# Nanobody variants against a cupin type-1 domain-containing protein

A leucine on one strand of the target, a cupin type-1 domain-containing protein, lies where the CDR1 and CDR2 loops of a nanobody binder come together. Charged residues flank it, and the binder's CDR3 runs alongside the same stretch of chain.

Target sequence: MTVKHAAQVPEEPVSAGRGTTRQVLIGPDEAPNFAMRRFIMQPGGGMPAHTNTVEHEQYVLRGRARIGIGDRVVEVQRDDVVYIPAGTPHWYEVMGDEPFEFICVVPNRPDRVELVDRPAT

Starting nanobody: EVQLVESGGGLVQPGGSLRLSCAASGFKIRNAWMSWVRQAPGKGLEWIGRIDWDGSTYYNPSLKSLVTISRDNSKNTLYLQMNSLRAEDTATYYCAKLYVISNVGDLGIDSIDYWGQGTTVTVSS

Computed backbone of the complex, before any changes:
Amino acid sequence: MTVKHAAQVPEEPVSAGRGTTRQVLIGPDEAPNFAMRRFIMQPGGGMPAHTNTVEHEQYVLRGRARIGIGDRVVEVQRDDVVYIPAGTPHWYEVMGDEPFEFICVVPNRPDRVELVDRPAT
Amino acid sequence: EVQLVESGGGLVQPGGSLRLSCAASGFKIRNAWMSWVRQAPGKGLEWIGRIDWDGSTYYNPSLKSLVTISRDNSKNTLYLQMNSLRAEDTATYYCAKLYVISNVGDLGIDSIDYWGQGTTVTVSS
Repeated sequence: MTVKHAAQVPEEPVSAGRGTTRQVLIGPDEAPNFAMRRFIMQPGGGMPAHTNTVEHEQYVLRGRARIGIGDRVVEVQRDDVVYIPAGTPHWYEVMGDEPFEFICVVPNRPDRVELVDRPAT
Repeated sequence: EVQLVESGGGLVQPGGSLRLSCAASGFKIRNAWMSWVRQAPGKGLEWIGRIDWDGSTYYNPSLKSLVTISRDNSKNTLYLQMNSLRAEDTATYYCAKLYVISNVGDLGIDSIDYWGQGTTVTVSS
């Protein structure tokens, strides 16, 4: 059983991001099937286009961002939910002056990251 | 297909300098984590350093003062500048493309996906 305050979890830089940190809120040492992470992207930051070998389920906590998922570009904000299938190119651009923050749930499997060129729009 | 071709090796005197090049094809260096490693005769692999997709560099602390990693994204080429060379720097030098594992912990960036045939540097009086 785990109960902790998110502020006590270290923020670590995300290698594939710009101005992006991640907290592993509930990791594989605590739970067998899923990891719960919190991503924090500063204004002017985000993530370039990339693919992952695992699917992602995301819940937006704060801020606004333009995101690409496959060939779609959408704007998301607080209380939006996002599903990203495994292998789908996606990217994030933070909008406005407020950090963009979301919860990201993934399966506890190795997740290979590949950077790709952004699809033409 | 991914291909890495190192060049610029050769004979150099102690105290000299040398710049190695790595021509990449089959992927864009700007989208990659790249590394240099070397192998001295009769020894294991030694990590020299890496350059991340965003241009950030990281070095083996024992070599940090002697080497600089850079790239030219327009030429899809990675470079290793070596200065103040010593006899113990004699080795075959390899360019490597890394793969990255994103997991519930830290990103894993220590894995070599592809590497070239190497270029030999000999430091001798």

That leucine is target L115. Numbering is sequential along each chain and follows no antibody scheme. All structures and changes in binding described here are computed, and none has been checked by experiment. Each variant mutates the running best, which is initially the starting nanobody.

## K97N

Binder K97, in CDR3, forms a salt bridge with target E114 while sitting near the like charge of target R112. Does K97N tend to improve or spoil binding?

It is predicted to spoil it badly, and no reliable bound arrangement emerges. A short, neutral asparagine cannot keep the salt bridge, which may cost more than any relief from repulsion.

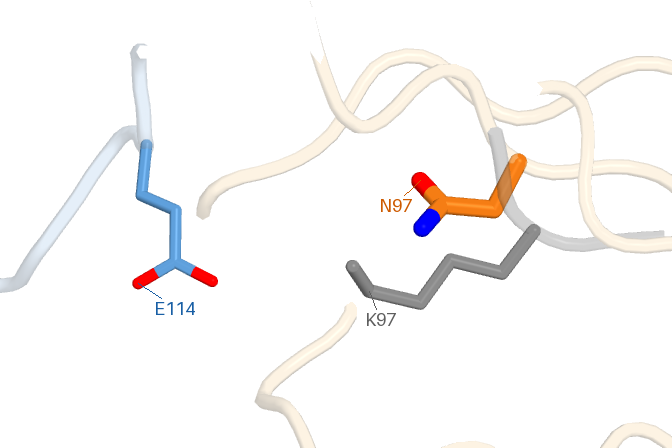
K97N near target E114, with the old side chain in gray, the new one in orange and the target in blue. The close-ups each come from a single predicted structure, whose polar contacts are dashed; the description keeps to bonds found in a majority of the models.

## W53Y and G105N

In CDR2, binder W53 hydrogen-bonds to the backbone of target S15 and rests against A16, G17, R18, P48 and L115. Binder G105, in CDR3, has no lasting contact. Would W53Y with G105N be a step backward?

Yes, predicted binding worsens greatly, and the nanobody cannot be placed with confidence. Tyrosine may cover too little of this broad patch, although losing a flexible glycine could also contribute.

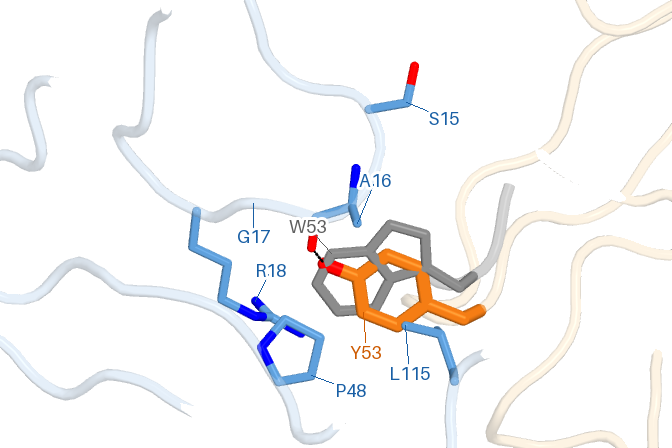
W53Y among target S15, A16, G17, R18, P48 and L115.

## D106H

Binder D106, in CDR3, makes no regular contact with the target. Would D106H tighten or loosen the grip?

Likely neither, by the prediction, so the running best stays. The histidine finds no steady partner either. Elsewhere, binder V100 gains contact with target V113 and binder N103 bonds to the backbone of target R109, while binder I101 leaves target D111. Position 106 seems to lie outside the working interface.

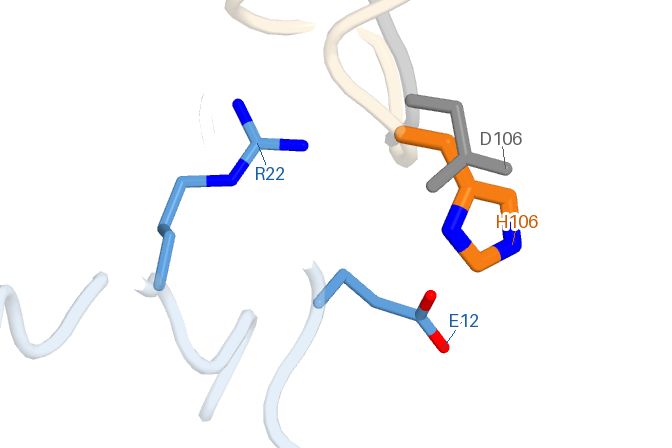
D106H with target E12 and R22.

## W33N

Binder W33, in CDR1, lies against target S15, A16 and L115. Is W33N likely to help or harm binding?

It is expected to harm it severely, and the modelled complex has no dependable arrangement. A small polar amide is probably a poor substitute for an aromatic ring on this partly nonpolar surface.

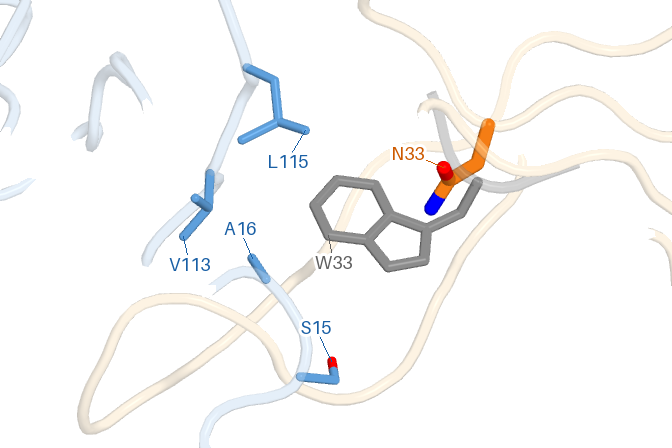
W33N beside target S15, A16, V113 and L115.

## S102D

Binder S102, in CDR3, touches target D111, and their backbones share a hydrogen bond. Would S102D set this binder back?

No, it is a predicted step forward, and this variant becomes the running best. Binder D102 keeps the backbone pairing, adds a hydrogen bond to the backbone of target D111, and uses its own backbone to bond to target R22. Binder V100, N103 and V104 also gain contacts with target V113, V14 and S15, respectively. These additions plausibly outweigh the cost of placing an acid near target D111.

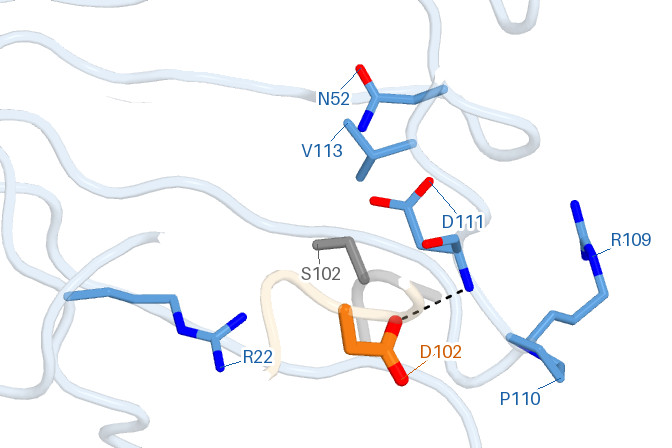
S102D among target R22, N52, R109, P110, D111 and V113.

## N31L and I101D

Binder N31, in CDR1, contacts target L115 and V116 and hydrogen-bonds to D117. Binder I101, in CDR3, lies along target P110, D111 and R112. Would N31L with I101D tighten or loosen the hold?

They tighten it in the prediction, and both join S102D in the running best. Binder L31 gives up the hydrogen bond but offers a nonpolar side chain to target L115 and V116. Binder D101 touches target D111 and bonds to its backbone. Binder D102 loses its equivalent bond and gains salt bridges with target R22 and R37. Better hydrophobic matching and better charge pairing are both plausible, and this variant cannot separate them.

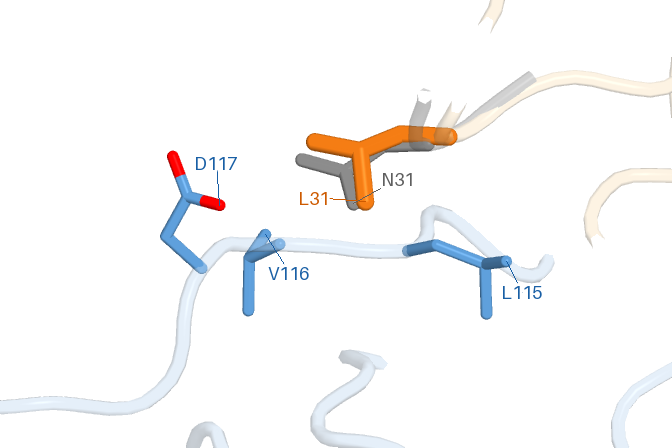
N31L beside target L115, V116 and D117.

## D101Y and D113E

Binder D101 bonds to the backbone of target D111, and binder D113, also in CDR3, forms a salt bridge with target R112. Do D101Y and D113E tend to improve or spoil binding?

They tend to spoil it, as computed. Binder Y101 spreads over target P110, D111 and R112 without the hydrogen bond, and binder E113 keeps the salt bridge. Binder Y99 loses touch with target R112. The lost contacts may explain the decline, but neither mutation is tested alone.

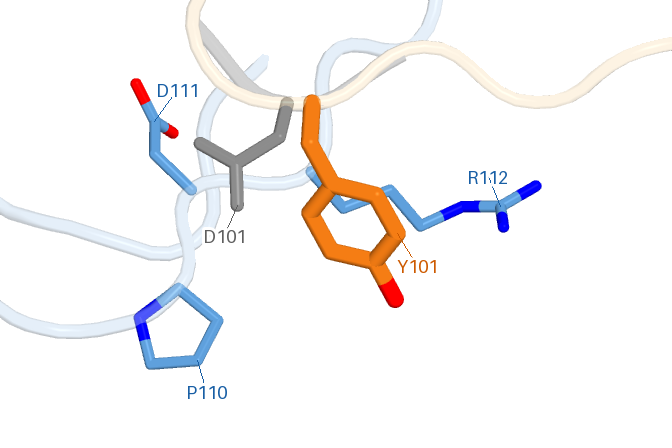
D101Y beside target P110, D111 and R112.

## L31S

Binder L31 sits against target L115 and V116. Would L31S be a step backward?

Yes, modelled binding falls sharply. The serine only grazes target L115, and it is probably too small and polar to cover these hydrophobic neighbours.

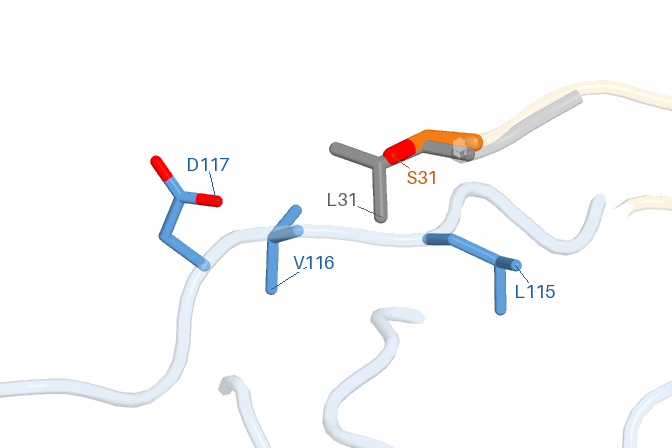
L31S beside target L115, V116 and D117.

## W33F

Binder W33 covers target S15, A16 and L115. Would W33F strengthen or weaken the grip?

Probably neither: predicted binding is about the same, and the running best keeps tryptophan. Phenylalanine still meets target S15 and A16, though it no longer reaches L115. Set beside W33N, this suggests that an aromatic ring matters more here than its exact size.

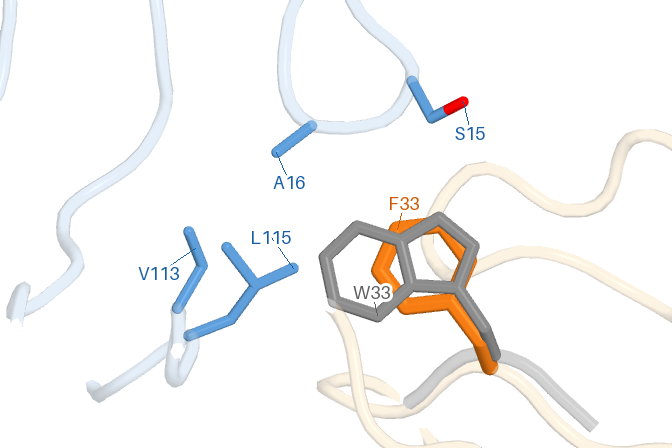
W33F beside target S15, A16, V113 and L115.

## W53Y and K97Q

Binder W53 spans the target's S15 to R18 loop, P48 and L115. Binder K97 remains near target R112, though the running best shows no steady bridge to target E114. Do W53Y and K97Q together tend to improve or spoil binding?

They spoil it severely, according to the prediction. Binder Y53 bonds to the backbone of target A16 and keeps P48 and L115, but loses S15, G17 and R18. Binder Q97 hardly reaches target R112. Binder Y99 gains a bond to the backbone of target D111, while binder D102 loses its pairing there. Reduced loop coverage and a disturbed CDR3 may both contribute.

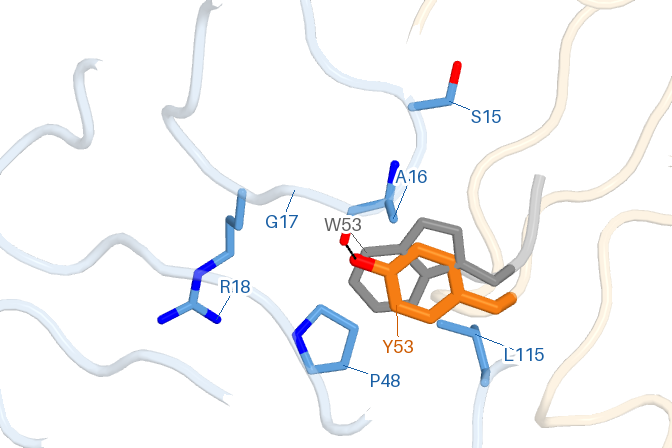
W53Y with the target's S15 to R18 loop, P48 and L115.

## Y99D

Binder Y99, in CDR3, leans on target R112. Would Y99D be a setback?

Yes, a large one in predicted binding. The aspartate keeps contact with target R112 and even forms a salt bridge, while binder W53 loses target G17. The contacts do not readily explain so large a drop. Perhaps the arginine, already paired with binder D113, gains more from a ring than from another acid.

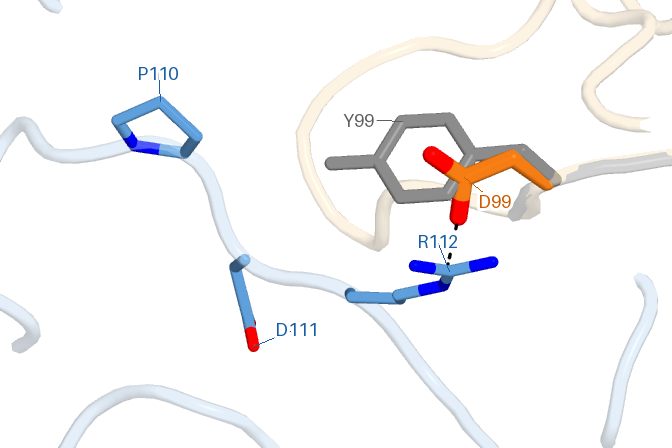
Y99D beside target P110, D111 and R112.

## L31K

Binder L31 touches target L115 and V116, next to the acidic D117. Would L31K tighten or loosen the grip?

It is predicted to loosen it greatly. The lysine keeps those contacts and forms a salt bridge with target D117, but binder K28 loses its own bridge there. The variant seems merely to exchange charge partners while putting a charged side chain on a hydrophobic patch.

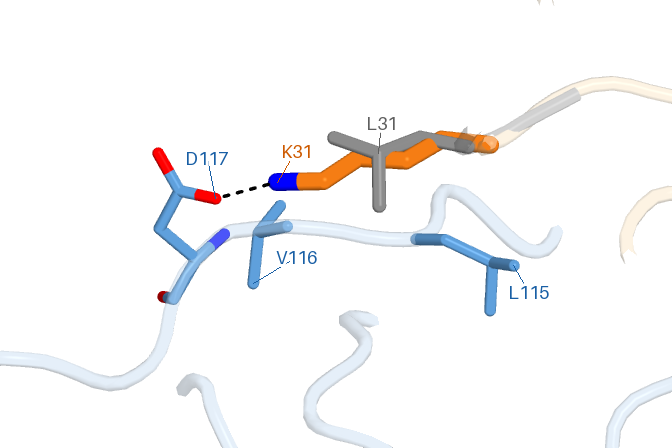
L31K beside target L115, V116 and D117.

## L31G and G105R

Binder L31 covers target L115 and V116, whereas binder G105 has no stable partner. Do L31G and G105R tend to improve or spoil binding?

They spoil computed binding badly, leaving no trustworthy placement on the target. Removing the leucine side chain is a likely cause, in line with L31S, but an effect of the bulky arginine cannot be excluded.

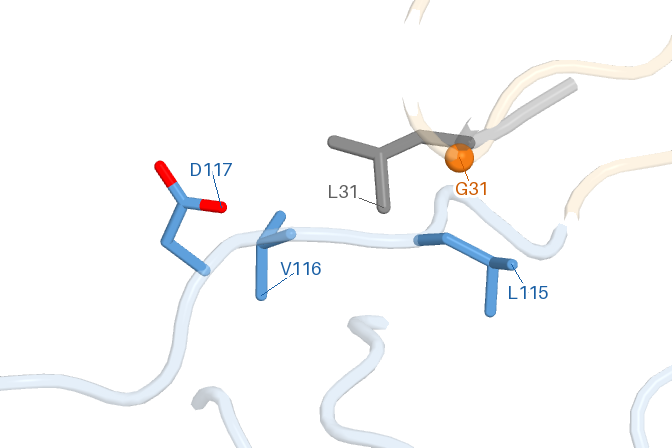
L31G beside target L115, V116 and D117.

## R30K and Y99L

Binder R30, in CDR1, forms a salt bridge with target D117, and binder Y99 rests on target R112. Would R30K with Y99L be a step backward?

Yes, binding is expected to be far weaker. Binder K30 only brushes target D117, although binder L99 still meets target R112. Binder D102 gains a hydrogen bond to target N52 but loses its bridge to target R22 and its backbone pairing with D111. Either mutation could be responsible, and the effects appear to spread along CDR3.

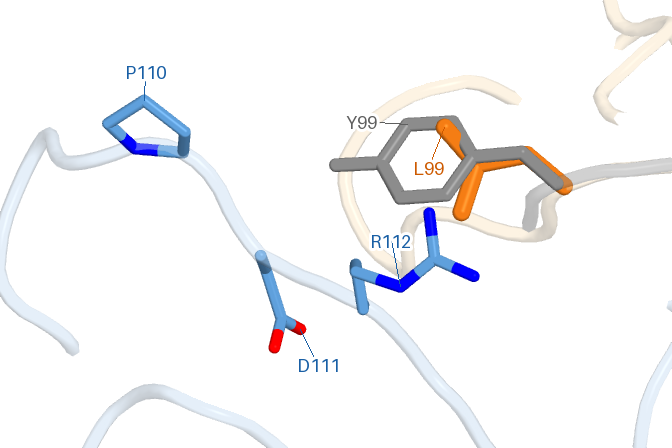
Y99L beside target P110, D111 and R112.

## W53Y and V100I

Binder W53 lies across the target's S15 to R18 loop. Binder V100, in CDR3, touches target V113 and pairs with its backbone. Would W53Y with V100I firm up or loosen the hold?

They loosen the modelled hold. Binder I100 preserves the valine's contacts, while binder Y53 again loses target S15, G17 and R18 and bonds to the backbone of A16. That points toward the tyrosine without isolating it.

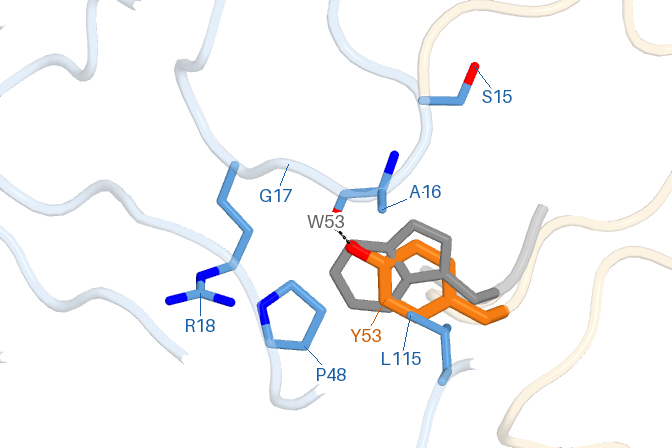
W53Y near target S15, A16, G17, R18, P48 and L115.

## R30N and L31M

Binder R30 pairs with target D117, and binder L31 contacts target L115 and V116. Are R30N and L31M likely to help or harm binding?

They are predicted to harm it. Binder N30 has no lasting contact, while binder M31 keeps the leucine's partners and also reaches target D117. Binder W53 loses target G17. The missing salt bridge is a reasonable explanation, though methionine may also fit less well.

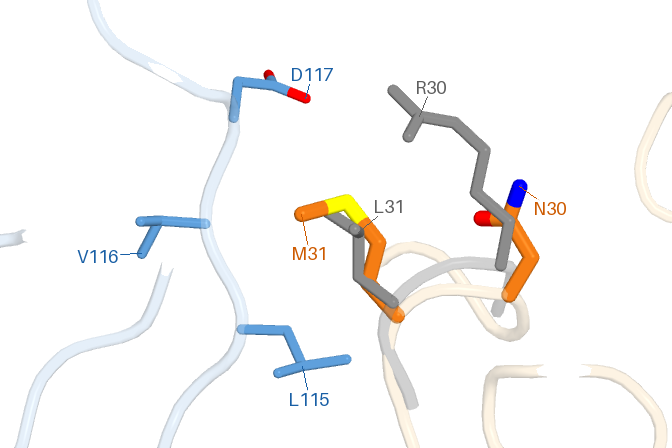
L31M and R30N beside target L115, V116 and D117.

## W33F and W53Y

Binder W33 and W53 share target S15, A16 and L115, and the latter extends to target G17, R18 and P48. Would W33F with W53Y set the binder back?

Yes, predicted binding drops steeply. Binder F33 retains only target A16, and binder Y53 only target A16, P48 and L115. CDR3 also loses contacts with target D111, R112 and V113. Since W33F alone changes little, the likely cause is W53Y or the shrinking of both rings together.

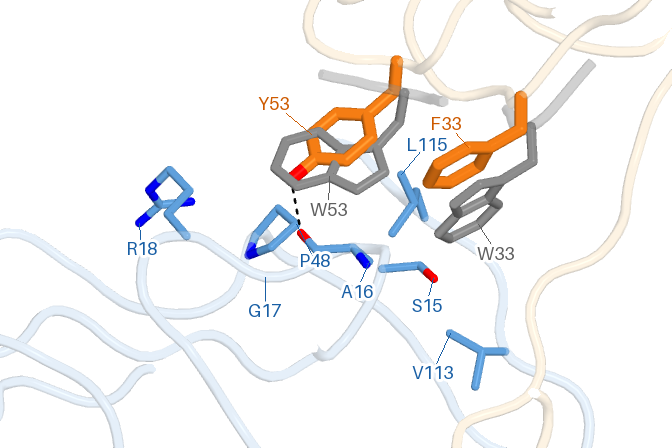
W53Y and W33F among target S15 to R18, P48, V113 and L115.

## L107F

Binder L107, in CDR3, has no consistent contact with the target. Would L107F tighten or loosen the grip?

Neither, as far as the prediction can tell, and the running best is unchanged. The phenylalanine reaches target S15, but this extra contact apparently adds little.

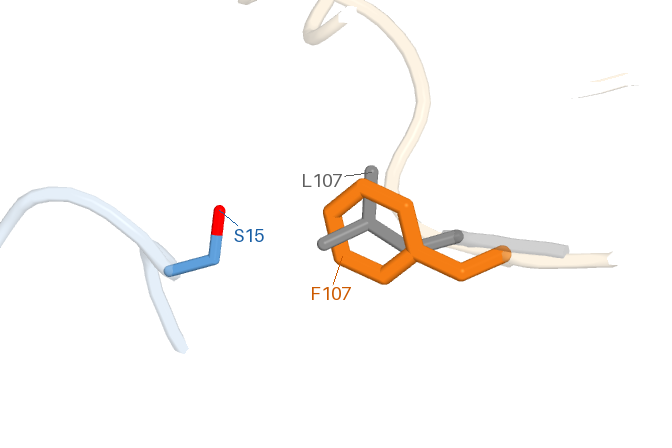
L107F beside target S15.

## The overall best and what the target favors

The overall best carries N31L, I101D and S102D. Its predicted binding is far better than that of the starting nanobody, and its interface is modelled with moderate confidence.

Final sequence: EVQLVESGGGLVQPGGSLRLSCAASGFKIRLAWMSWVRQAPGKGLEWIGRIDWDGSTYYNPSLKSLVTISRDNSKNTLYLQMNSLRAEDTATYYCAKLYVDDNVGDLGIDSIDYWGQGTTVTVSS

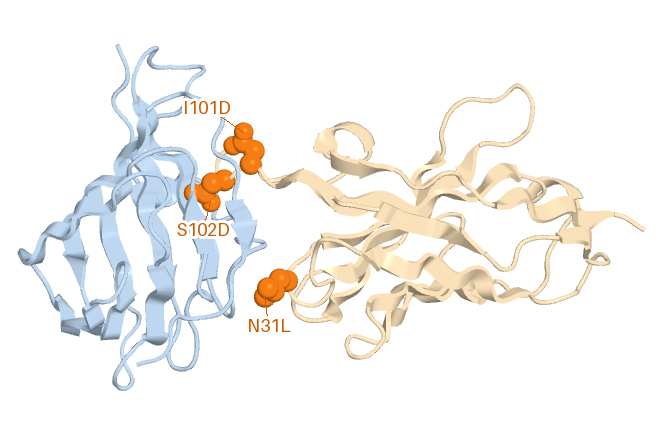
The whole final complex, with the target in pale blue, the binder in pale orange and the side chains changed from the start as orange spheres.

The predictions favor hydrophobic cover around target L115 and the S15 to R18 loop. That means leucine at binder position 31, tryptophan or phenylalanine at 33, and probably tryptophan at 53, since every variant with tyrosine there fares worse, though always alongside another mutation. Binder K28 and R30 supply positive charge for target D117.

In CDR3, the favored design pairs the backbones of binder V100 and D102 with target V113 and D111. Aspartate at binder position 102 also engages target R22 and R37, and aspartate at 101 bonds to the target backbone, although its separate value is unknown. Binder Y99 and D113 offer target R112 a ring and an acid, and lysine appears worth keeping at binder position 97. The mutations tried at binder positions 106 and 107 make little difference.

The predictions argue against small or charged side chains at binder position 31, a small polar one at 33, and an acid at 99. A new salt bridge does not appear to repay the loss of a well-placed hydrophobic or aromatic side chain at 31 or 99.